Engineer: The target is the head closure knob, with this sequence: MGINLHGVVRGIITSVYPDEAITLYQADGQQNVKGVIKAMYKAPQAVKGNIQPLDTQTLAQLERIGDTKASMNAFLYSDPASPVKGTQRLPTMRGGDIIQRSDGTYWLITSLIEDWNAVGWCNVGITQQVTPPDFSASEWVGGGDGA

The starting minibinder is: QSLDDYINELINALKEIKEEIKLILRRKKRGRSRRQRRRDKRKFRRLVRKINNSARRLMRYLKRNGYGEEADDVSKLLNQLKIFFRNVTKKLLQ

Predicted structure:
Amino acid sequence: MGINLHGVVRGIITSVYPDEAITLYQADGQQNVKGVIKAMYKAPQAVKGNIQPLDTQTLAQLERIGDTKASMNAFLYSDPASPVKGTQRLPTMRGGDIIQRSDGTYWLITSLIEDWNAVGWCNVGITQQVTPPDFSASEWVGGGDGA
Amino acid sequence: QSLDDYINELINALKEIKEEIKLILRRKKRGRSRRQRRRDKRKFRRLVRKINNSARRLMRYLKRNGYGEEADDVSKLLNQLKIFFRNVTKKLLQ
């Protein structure tokens, strides 16, 4: 039940906000590299994303949970086996999951607004990064076969 | 009223608003009067209420009949639609 509903709803949404190809870099801890703490990421994953403006009600919801950085809303259709996680802004942990949009810009996932990863999607707040992320400490960089 | 009746009611309302969105976008591109903009706004809002009401009835039926997980799935889908409808209102009705 509900099978046809999802497709109908998606058809409505994509008629106004088309999906785009997204590269997801999931945070994988951090490492001290020559005295500098660097974020590590899992190998990049291709996912489908639907990027929409951040409306006033969603902005207020994000502000209540302490997220004042999000500027766009993203619906990510990722692998349920590798769930997207929201970023916690703790003094001892920096960085979070990153997406690269189809135009090449990089966006930090600031908050997990709705966690439906188990059924193949999630709703997140995102904010654009001024400079590209530093992937140099990640294991797939420089030595692997790439993603 | 059967499960199929509830599902078809919601699908028909969704198809109706999809068509109306296409018409509003076309009218906006070609230029529309303030009167037509107000008509578009009222009709769009009426269709959103119709969808919300139809979805609520379907979810109630599902819960009453032991399909709680399916009711949750409908709820998740409606949350995505609510965000979309708020964004589209801004895009369509200005």

Analyst: All structures and outcomes here are a model's predictions, plausible but never measured.

Engineer: What does L14I do in the binder's first helix?

Analyst: It ranks worse than the start. Leu14 rests against the target's Val8 and Ile12, while isoleucine keeps only Val8. Branching nearer the backbone probably fits this hydrophobic patch less well, even though binder Ile21 picks up the Ile12 contact.

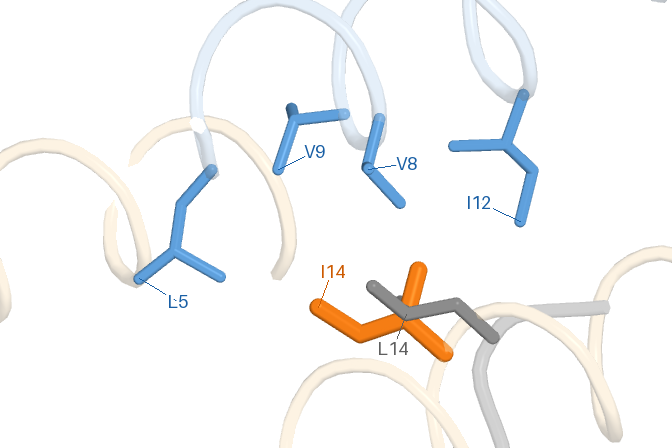
L14I, with the old side chain in gray, the new one in orange, and target Leu5, Val8, Val9 and Ile12 in blue. Only one of the repeated predictions is pictured each time, with dashes for its possible hydrogen bonds; the description keeps to bonds found in a majority of the models.

Engineer: What about K15Q with K18H, in the same helix?

Analyst: The pair scores above the start and becomes the best design so far. Binder position 15 makes no lasting contact either way. Lys18 lay against target Gly11 and Ile12; histidine keeps Ile12 and hydrogen-bonds to Ser15. That bond may help, but neither change is tested alone.

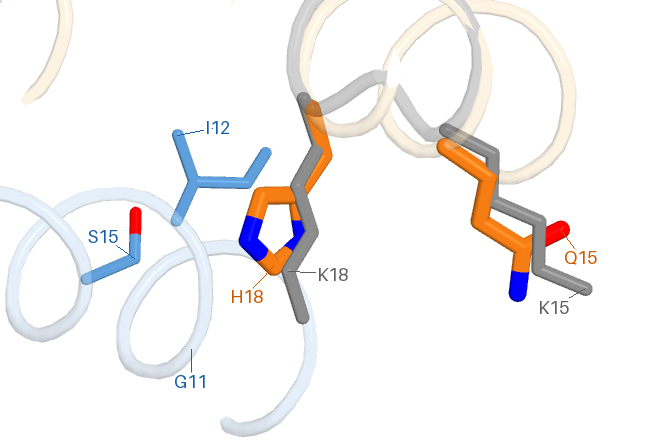
K18H and K15Q, with target Gly11, Ile12 and Ser15.

Engineer: On that design, how do I7T in the first helix and K76S and I83V in the third fare?

Analyst: They rank better, and all are carried forward. Binder Thr7 gains contact with target Met1, and Val83 meets target Phe75 as isoleucine did. Lys76 touched target Trp116; the small serine also reaches Trp121 and hydrogen-bonds to it. The credit can't be divided, and the gain comes despite binder His18 losing its Ser15 bond.

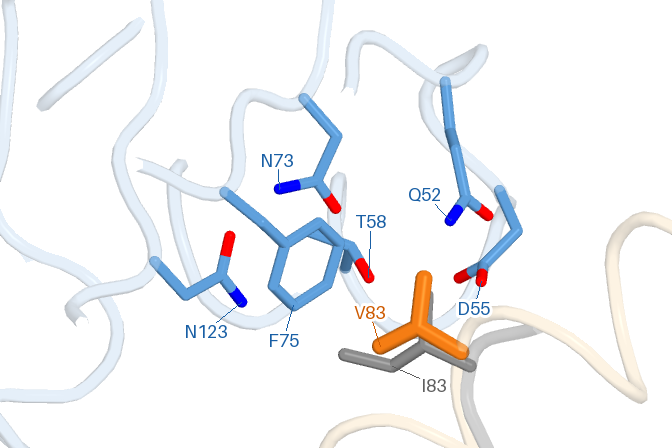
I83V, with target residues including Asp55, Asn73 and Phe75.

Engineer: Suppose we add H18A and S76T.

Analyst: That mutant scores far below the best design so far. Binder Ala18 still touches target Ile12, but Thr76 loses both the packing and the bond with target Trp121. Threonine retains a hydroxyl, so its extra methyl may spoil the geometry, though the smaller residue at 18 could also matter.

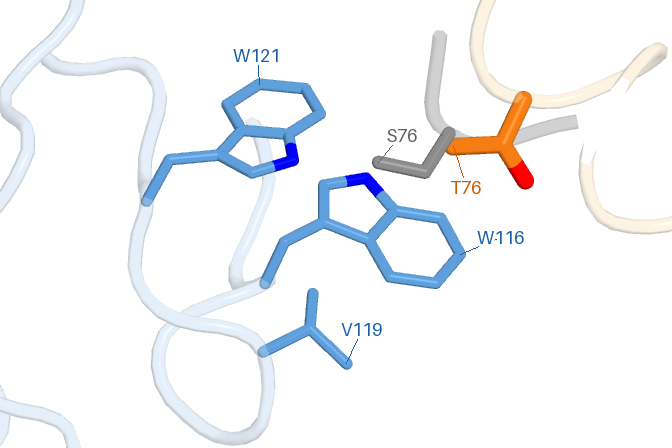
S76T, with target Trp116, Val119 and Trp121.

Engineer: And L25I with L81A?

Analyst: The ranking is essentially unchanged, so neither is kept. Binder position 25, in the first helix, only grazes the target with either residue. In the third helix, Leu81 met target Val9 and Ile13, whereas alanine just brushes Val9. Binder Gln80 takes up contact with Ile13, perhaps compensating.

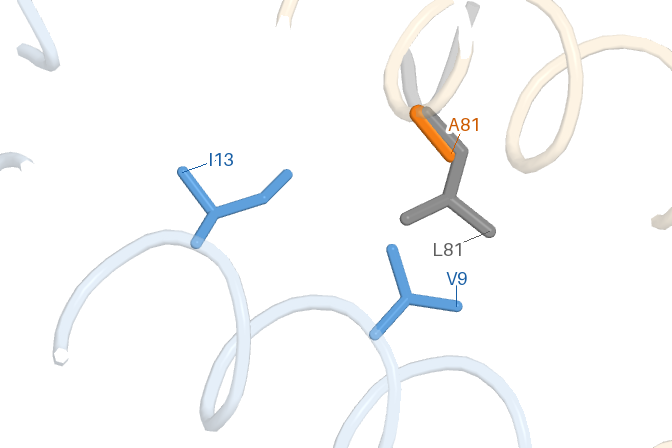
L81A, with target Val9 and Ile13.

Engineer: What happens with L62W, in the second helix, plus Q80V?

Analyst: Together they are predicted to destabilize the complex greatly. Binder Trp62 gives up leucine's contact with target Met1. Gln80 lay against target Phe75, Tyr77 and Trp121, hydrogen-bonding to Tyr77. Valine, shorter and nonpolar, loses Tyr77 altogether. Either loss could contribute.

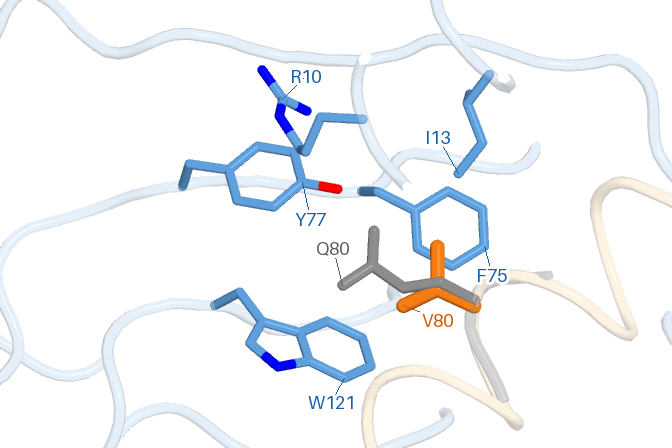
Q80V, with target Phe75, Tyr77 and Trp121.

Engineer: How about L14N with Q80M?

Analyst: This mutant ranks far worse than the best design so far. Binder Asn14 loses target Val9 and sets a polar amide against Val8 and Ile12, probably a poor match. Met80 keeps glutamine's neighbors and adds target Ile13, but lacks the Tyr77 hydrogen bond. Broader packing there doesn't rescue the pair.

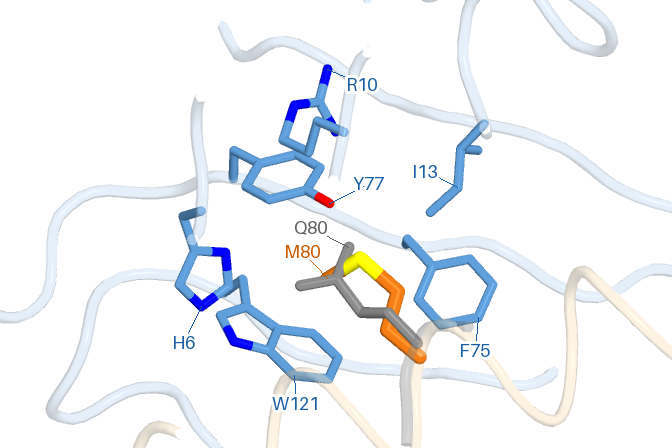
Q80M, with target Ile13, Phe75, Tyr77 and Trp121.

Engineer: What does L10F do on its own?

Analyst: It is predicted to stabilize the complex, and joins the best design so far. Both side chains sit in the binder's first helix against target Leu5, so the contacts don't explain the gain. The larger ring may cover that leucine more fully.

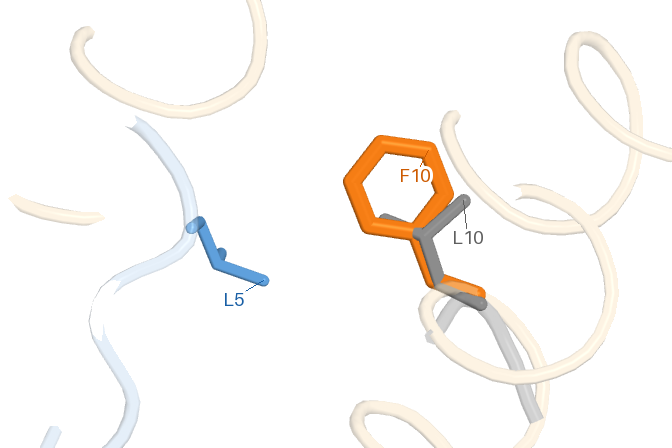
L10F, with target Leu5.

Engineer: With Phe10 in place, what about S76V and R86G?

Analyst: The pair scores below the best design so far. Binder Val76 still meets the target tryptophans but has no hydroxyl for Trp121. Arg86, in the third helix, formed a salt bridge with target Asp55 and a hydrogen bond with Gln57; glycine offers neither and tends to loosen helices. Bonds to target His6 and Tyr77 also disappear.

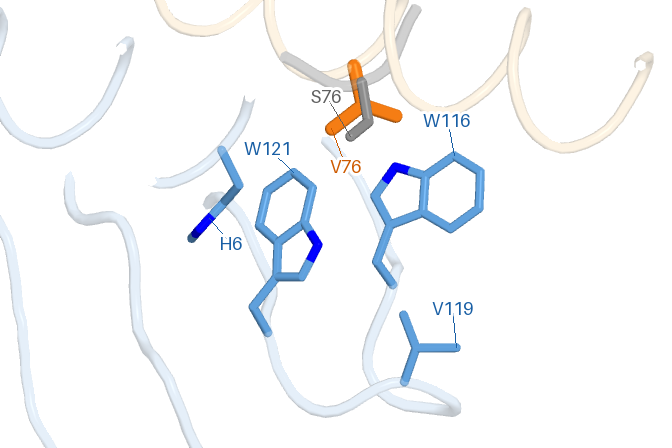
S76V, with target Trp116, Val119 and Trp121.

Engineer: And D73E with K91I, both in the third helix?

Analyst: They rank worse. Binder Asp73 hydrogen-bonded to target His6, while the longer glutamate merely skims Trp116. Lys91 lay along target Val16 and Tyr17, which isoleucine hardly reaches, so length may matter there. Binder Ser76 also loses its Trp121 bond.

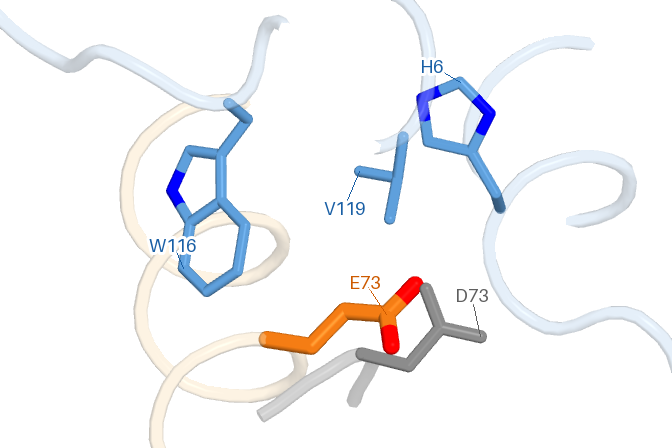
D73E, with target His6, Trp116 and Val119.

Engineer: What comes of I11T, L14F and K91E together?

Analyst: The mutant scores far below the best design so far. Binder Ile11 covered target Ile3 and Leu5; the smaller, more polar threonine only brushes Leu5. Phe14 keeps leucine's partners, while Glu91 leaves target Val16 and scarcely meets Tyr17. Lost hydrophobic packing is a plausible cause, though the ring could also fit badly.

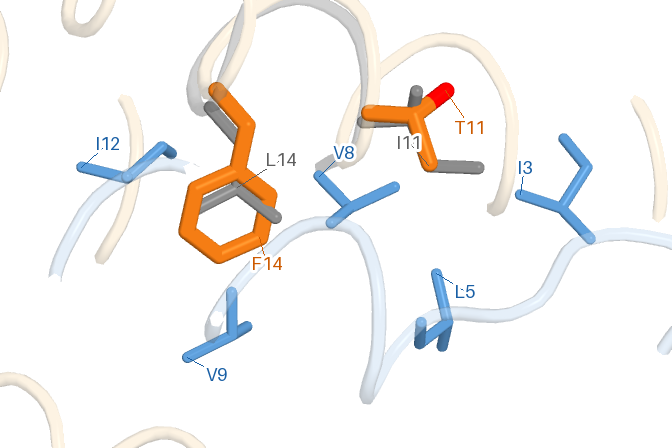
L14F and I11T, with target Ile3, Leu5, Val8, Val9 and Ile12.

Engineer: How do I21R, D72N and R86K fare?

Analyst: They rank far worse, and the model can't place the binder reliably, so the new contacts are unknown. Binder Ile21 and Asp72 had only marginal contacts. Arginine at 21 might bring charge near target Ile12 and Val16, and lysine at 86 might not reproduce arginine's hold on target Asp55 and Gln57.

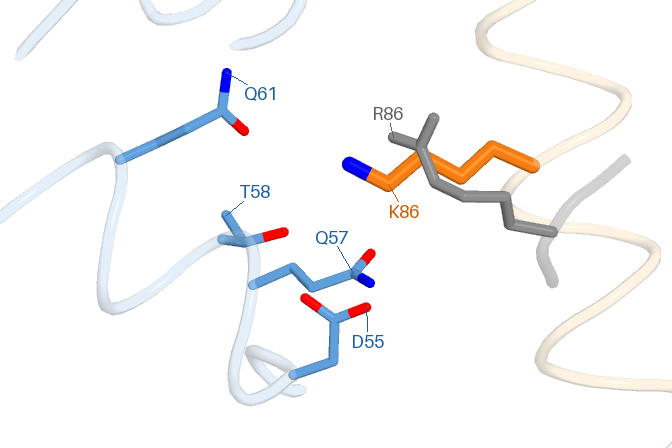
R86K, with target Asp55, Gln57 and Thr58.

Engineer: What about L14Q, H18K and Q80H?

Analyst: This mutant scores far below the best design so far, with no trustworthy binding arrangement. Binder Lys18 simply restores the starting residue. I would suspect the polar glutamine replacing Leu14 at the hydrophobic patch, or histidine failing to mimic Gln80 at target Tyr77, but neither is isolated.

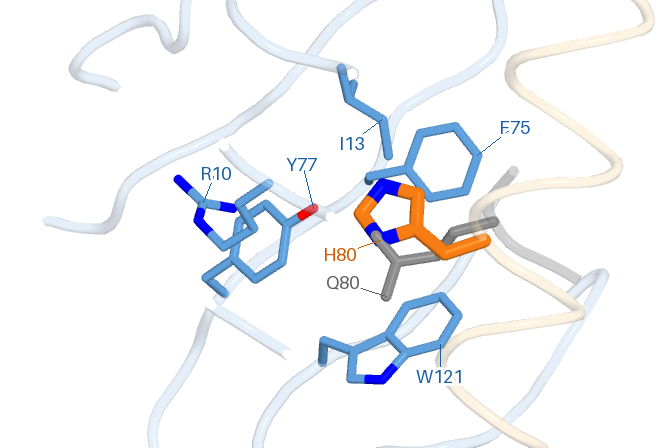
Q80H, with target Phe75, Tyr77 and Trp121.

Engineer: And L14W with R86Q?

Analyst: A large destabilization is predicted, and the binder's position is uncertain. Tryptophan may be too bulky for Leu14's place against target Val8, Val9 and Ile12. Neutral glutamine also cannot replace binder Arg86 in the salt bridge with target Asp55.

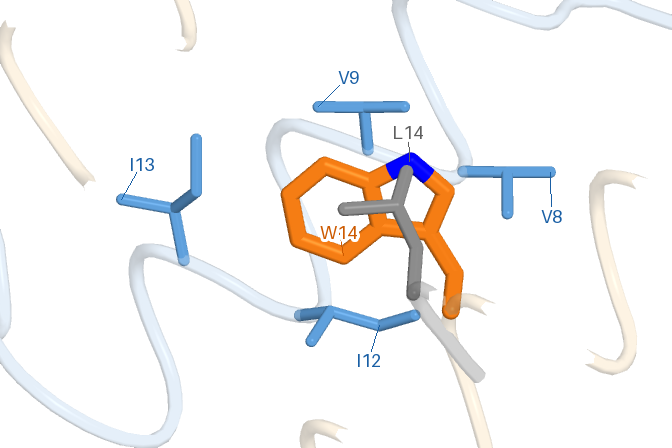
L14W, with target Val8, Val9, Ile12 and Ile13.

Engineer: Suppose we combine F10H, L14F and L81F.

Analyst: They rank far worse, leaving no dependable model of the complex. Histidine makes the binder residue facing target Leu5 more polar. The leucines at binder 14 and 81 both touched target Val9, so rings in their place could crowd each other, though that remains an inference.

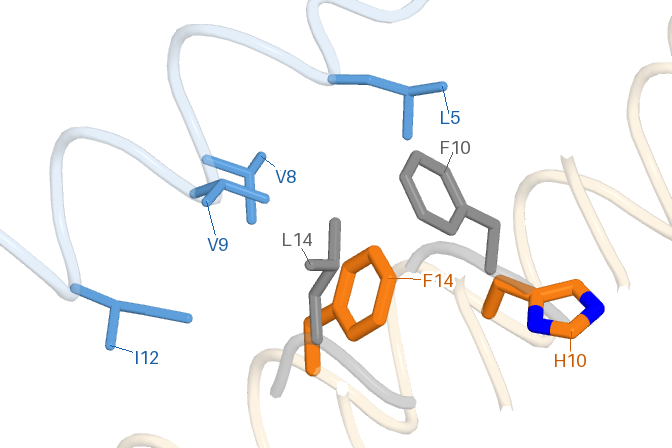
L14F and F10H, with target Leu5, Val8, Val9 and Ile12.

Engineer: What does D73E do when paired with N79S?

Analyst: The mutant scores about level with the best design so far and isn't adopted. Binder Glu73 again loses target His6, while position 79 trades contact with target Glu114 for Trp116. The His6 bond therefore looks dispensable, hinting that K91I mattered more in the earlier pair, unless serine compensates here.

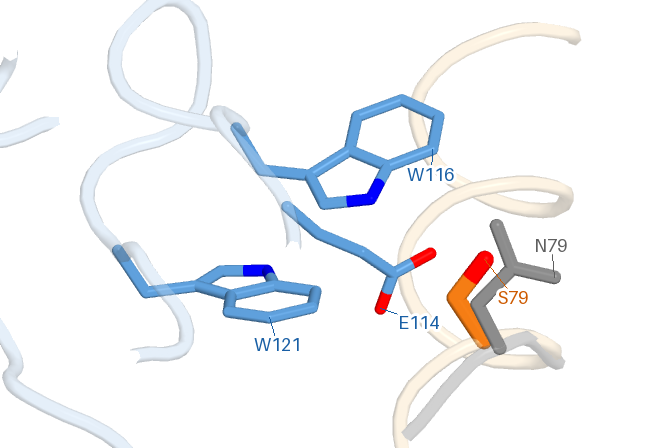
N79S, with target Glu114, Trp116 and Trp121.

Engineer: How does F84M alone fare in the third helix?

Analyst: It ranks far worse. Binder Phe84 spans target Ile12, Ile13, Val16 and Tyr17, whereas methionine holds only the isoleucines. Binder Ser76 also loses its Trp121 bond, and Gln80 its packing against Tyr77. The broad, rigid ring probably seats this helix in a way a flexible chain cannot.

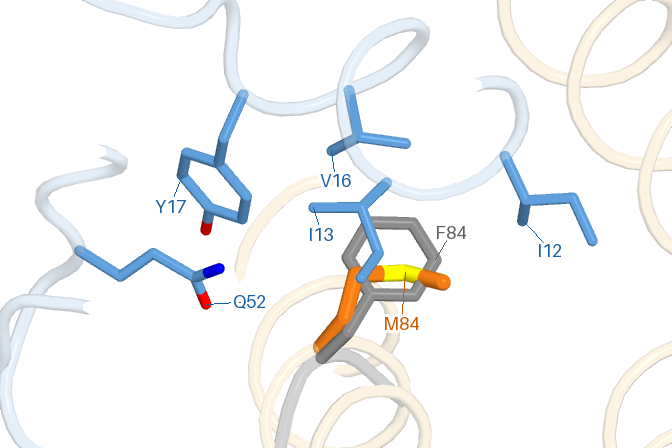
F84M, with target Ile12, Ile13, Val16 and Tyr17.

Engineer: And F10S with Q80E?

Analyst: The pair scores below the best design so far. Binder Ser10 hardly reaches target Leu5, and neighboring Ile11 loses target Ile3. Glu80 keeps the Tyr77 bond and gains a salt bridge with target Arg10, but leaves Trp121. The new charge pair seemingly can't offset the lost packing.

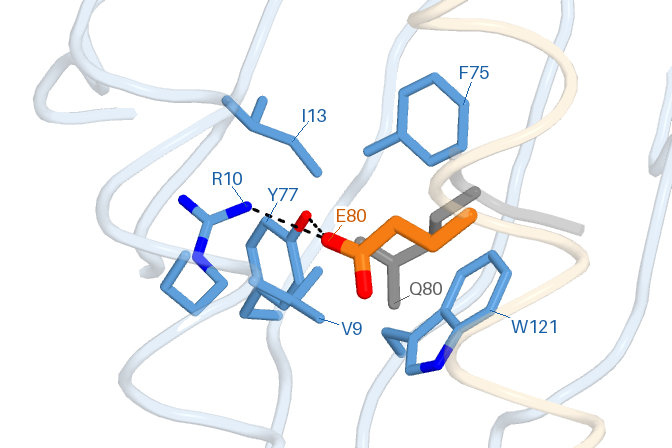
Q80E, with target Arg10, Phe75, Tyr77 and Trp121.

Engineer: Which design is best overall?

Analyst: The one carrying I7T, L10F, K15Q, K18H, K76S and I83V. It ranks far better than the start, with a confidently predicted interface. Its sequence is: QSLDDYTNEFINALQEIHEEIKLILRRKKRGRSRRQRRRDKRKFRRLVRKINNSARRLMRYLKRNGYGEEADDVSSLLNQLKVFFRNVTKKLLQ

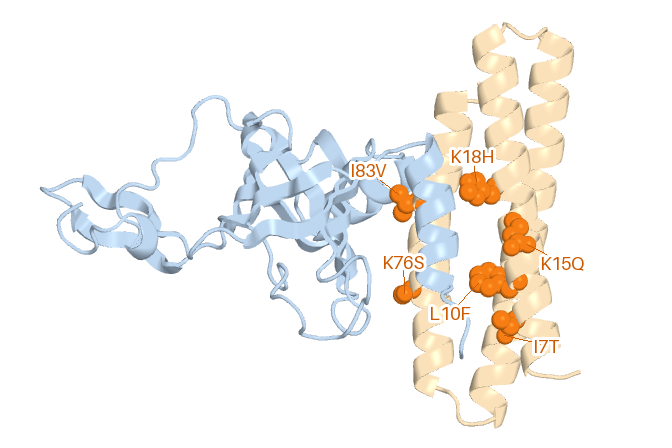
The whole final complex, with the target pale blue, the binder pale orange, and side chains that differ from the start as orange spheres.

Engineer: So what does this target want from a binder?

Analyst: The predictions favor well-fitted hydrophobic side chains along the target's helix from Leu5 to Val16. In the binder, that means phenylalanine at 10 against Leu5, leucine at 14 against Val8, Val9 and Ile12, and phenylalanine at 84 spanning the isoleucines, Val16 and Tyr17. Single changes support each choice. Binder Ile11 and Leu77 add to this surface, and the long Lys91 covers its far end.

Around it, the predictions favor specific polar partners: binder Ser76 for target Trp121, Gln80 for Tyr77, and Arg86 for Asp55 and Gln57. That evidence is weaker, because those positions always change alongside others. Binder Asn87 also hydrogen-bonds to target Gln52 and the Pro53 backbone, but is untested. Binder positions 25, 73, 79 and 81 appear to tolerate the modest replacements tried.

The predictions argue against isoleucine at 14 and methionine at 84. More tentatively, they disfavor polar residues at 10, 11 and 14, large rings at 14, and replacements that break the polar contacts at 76, 80 and 86.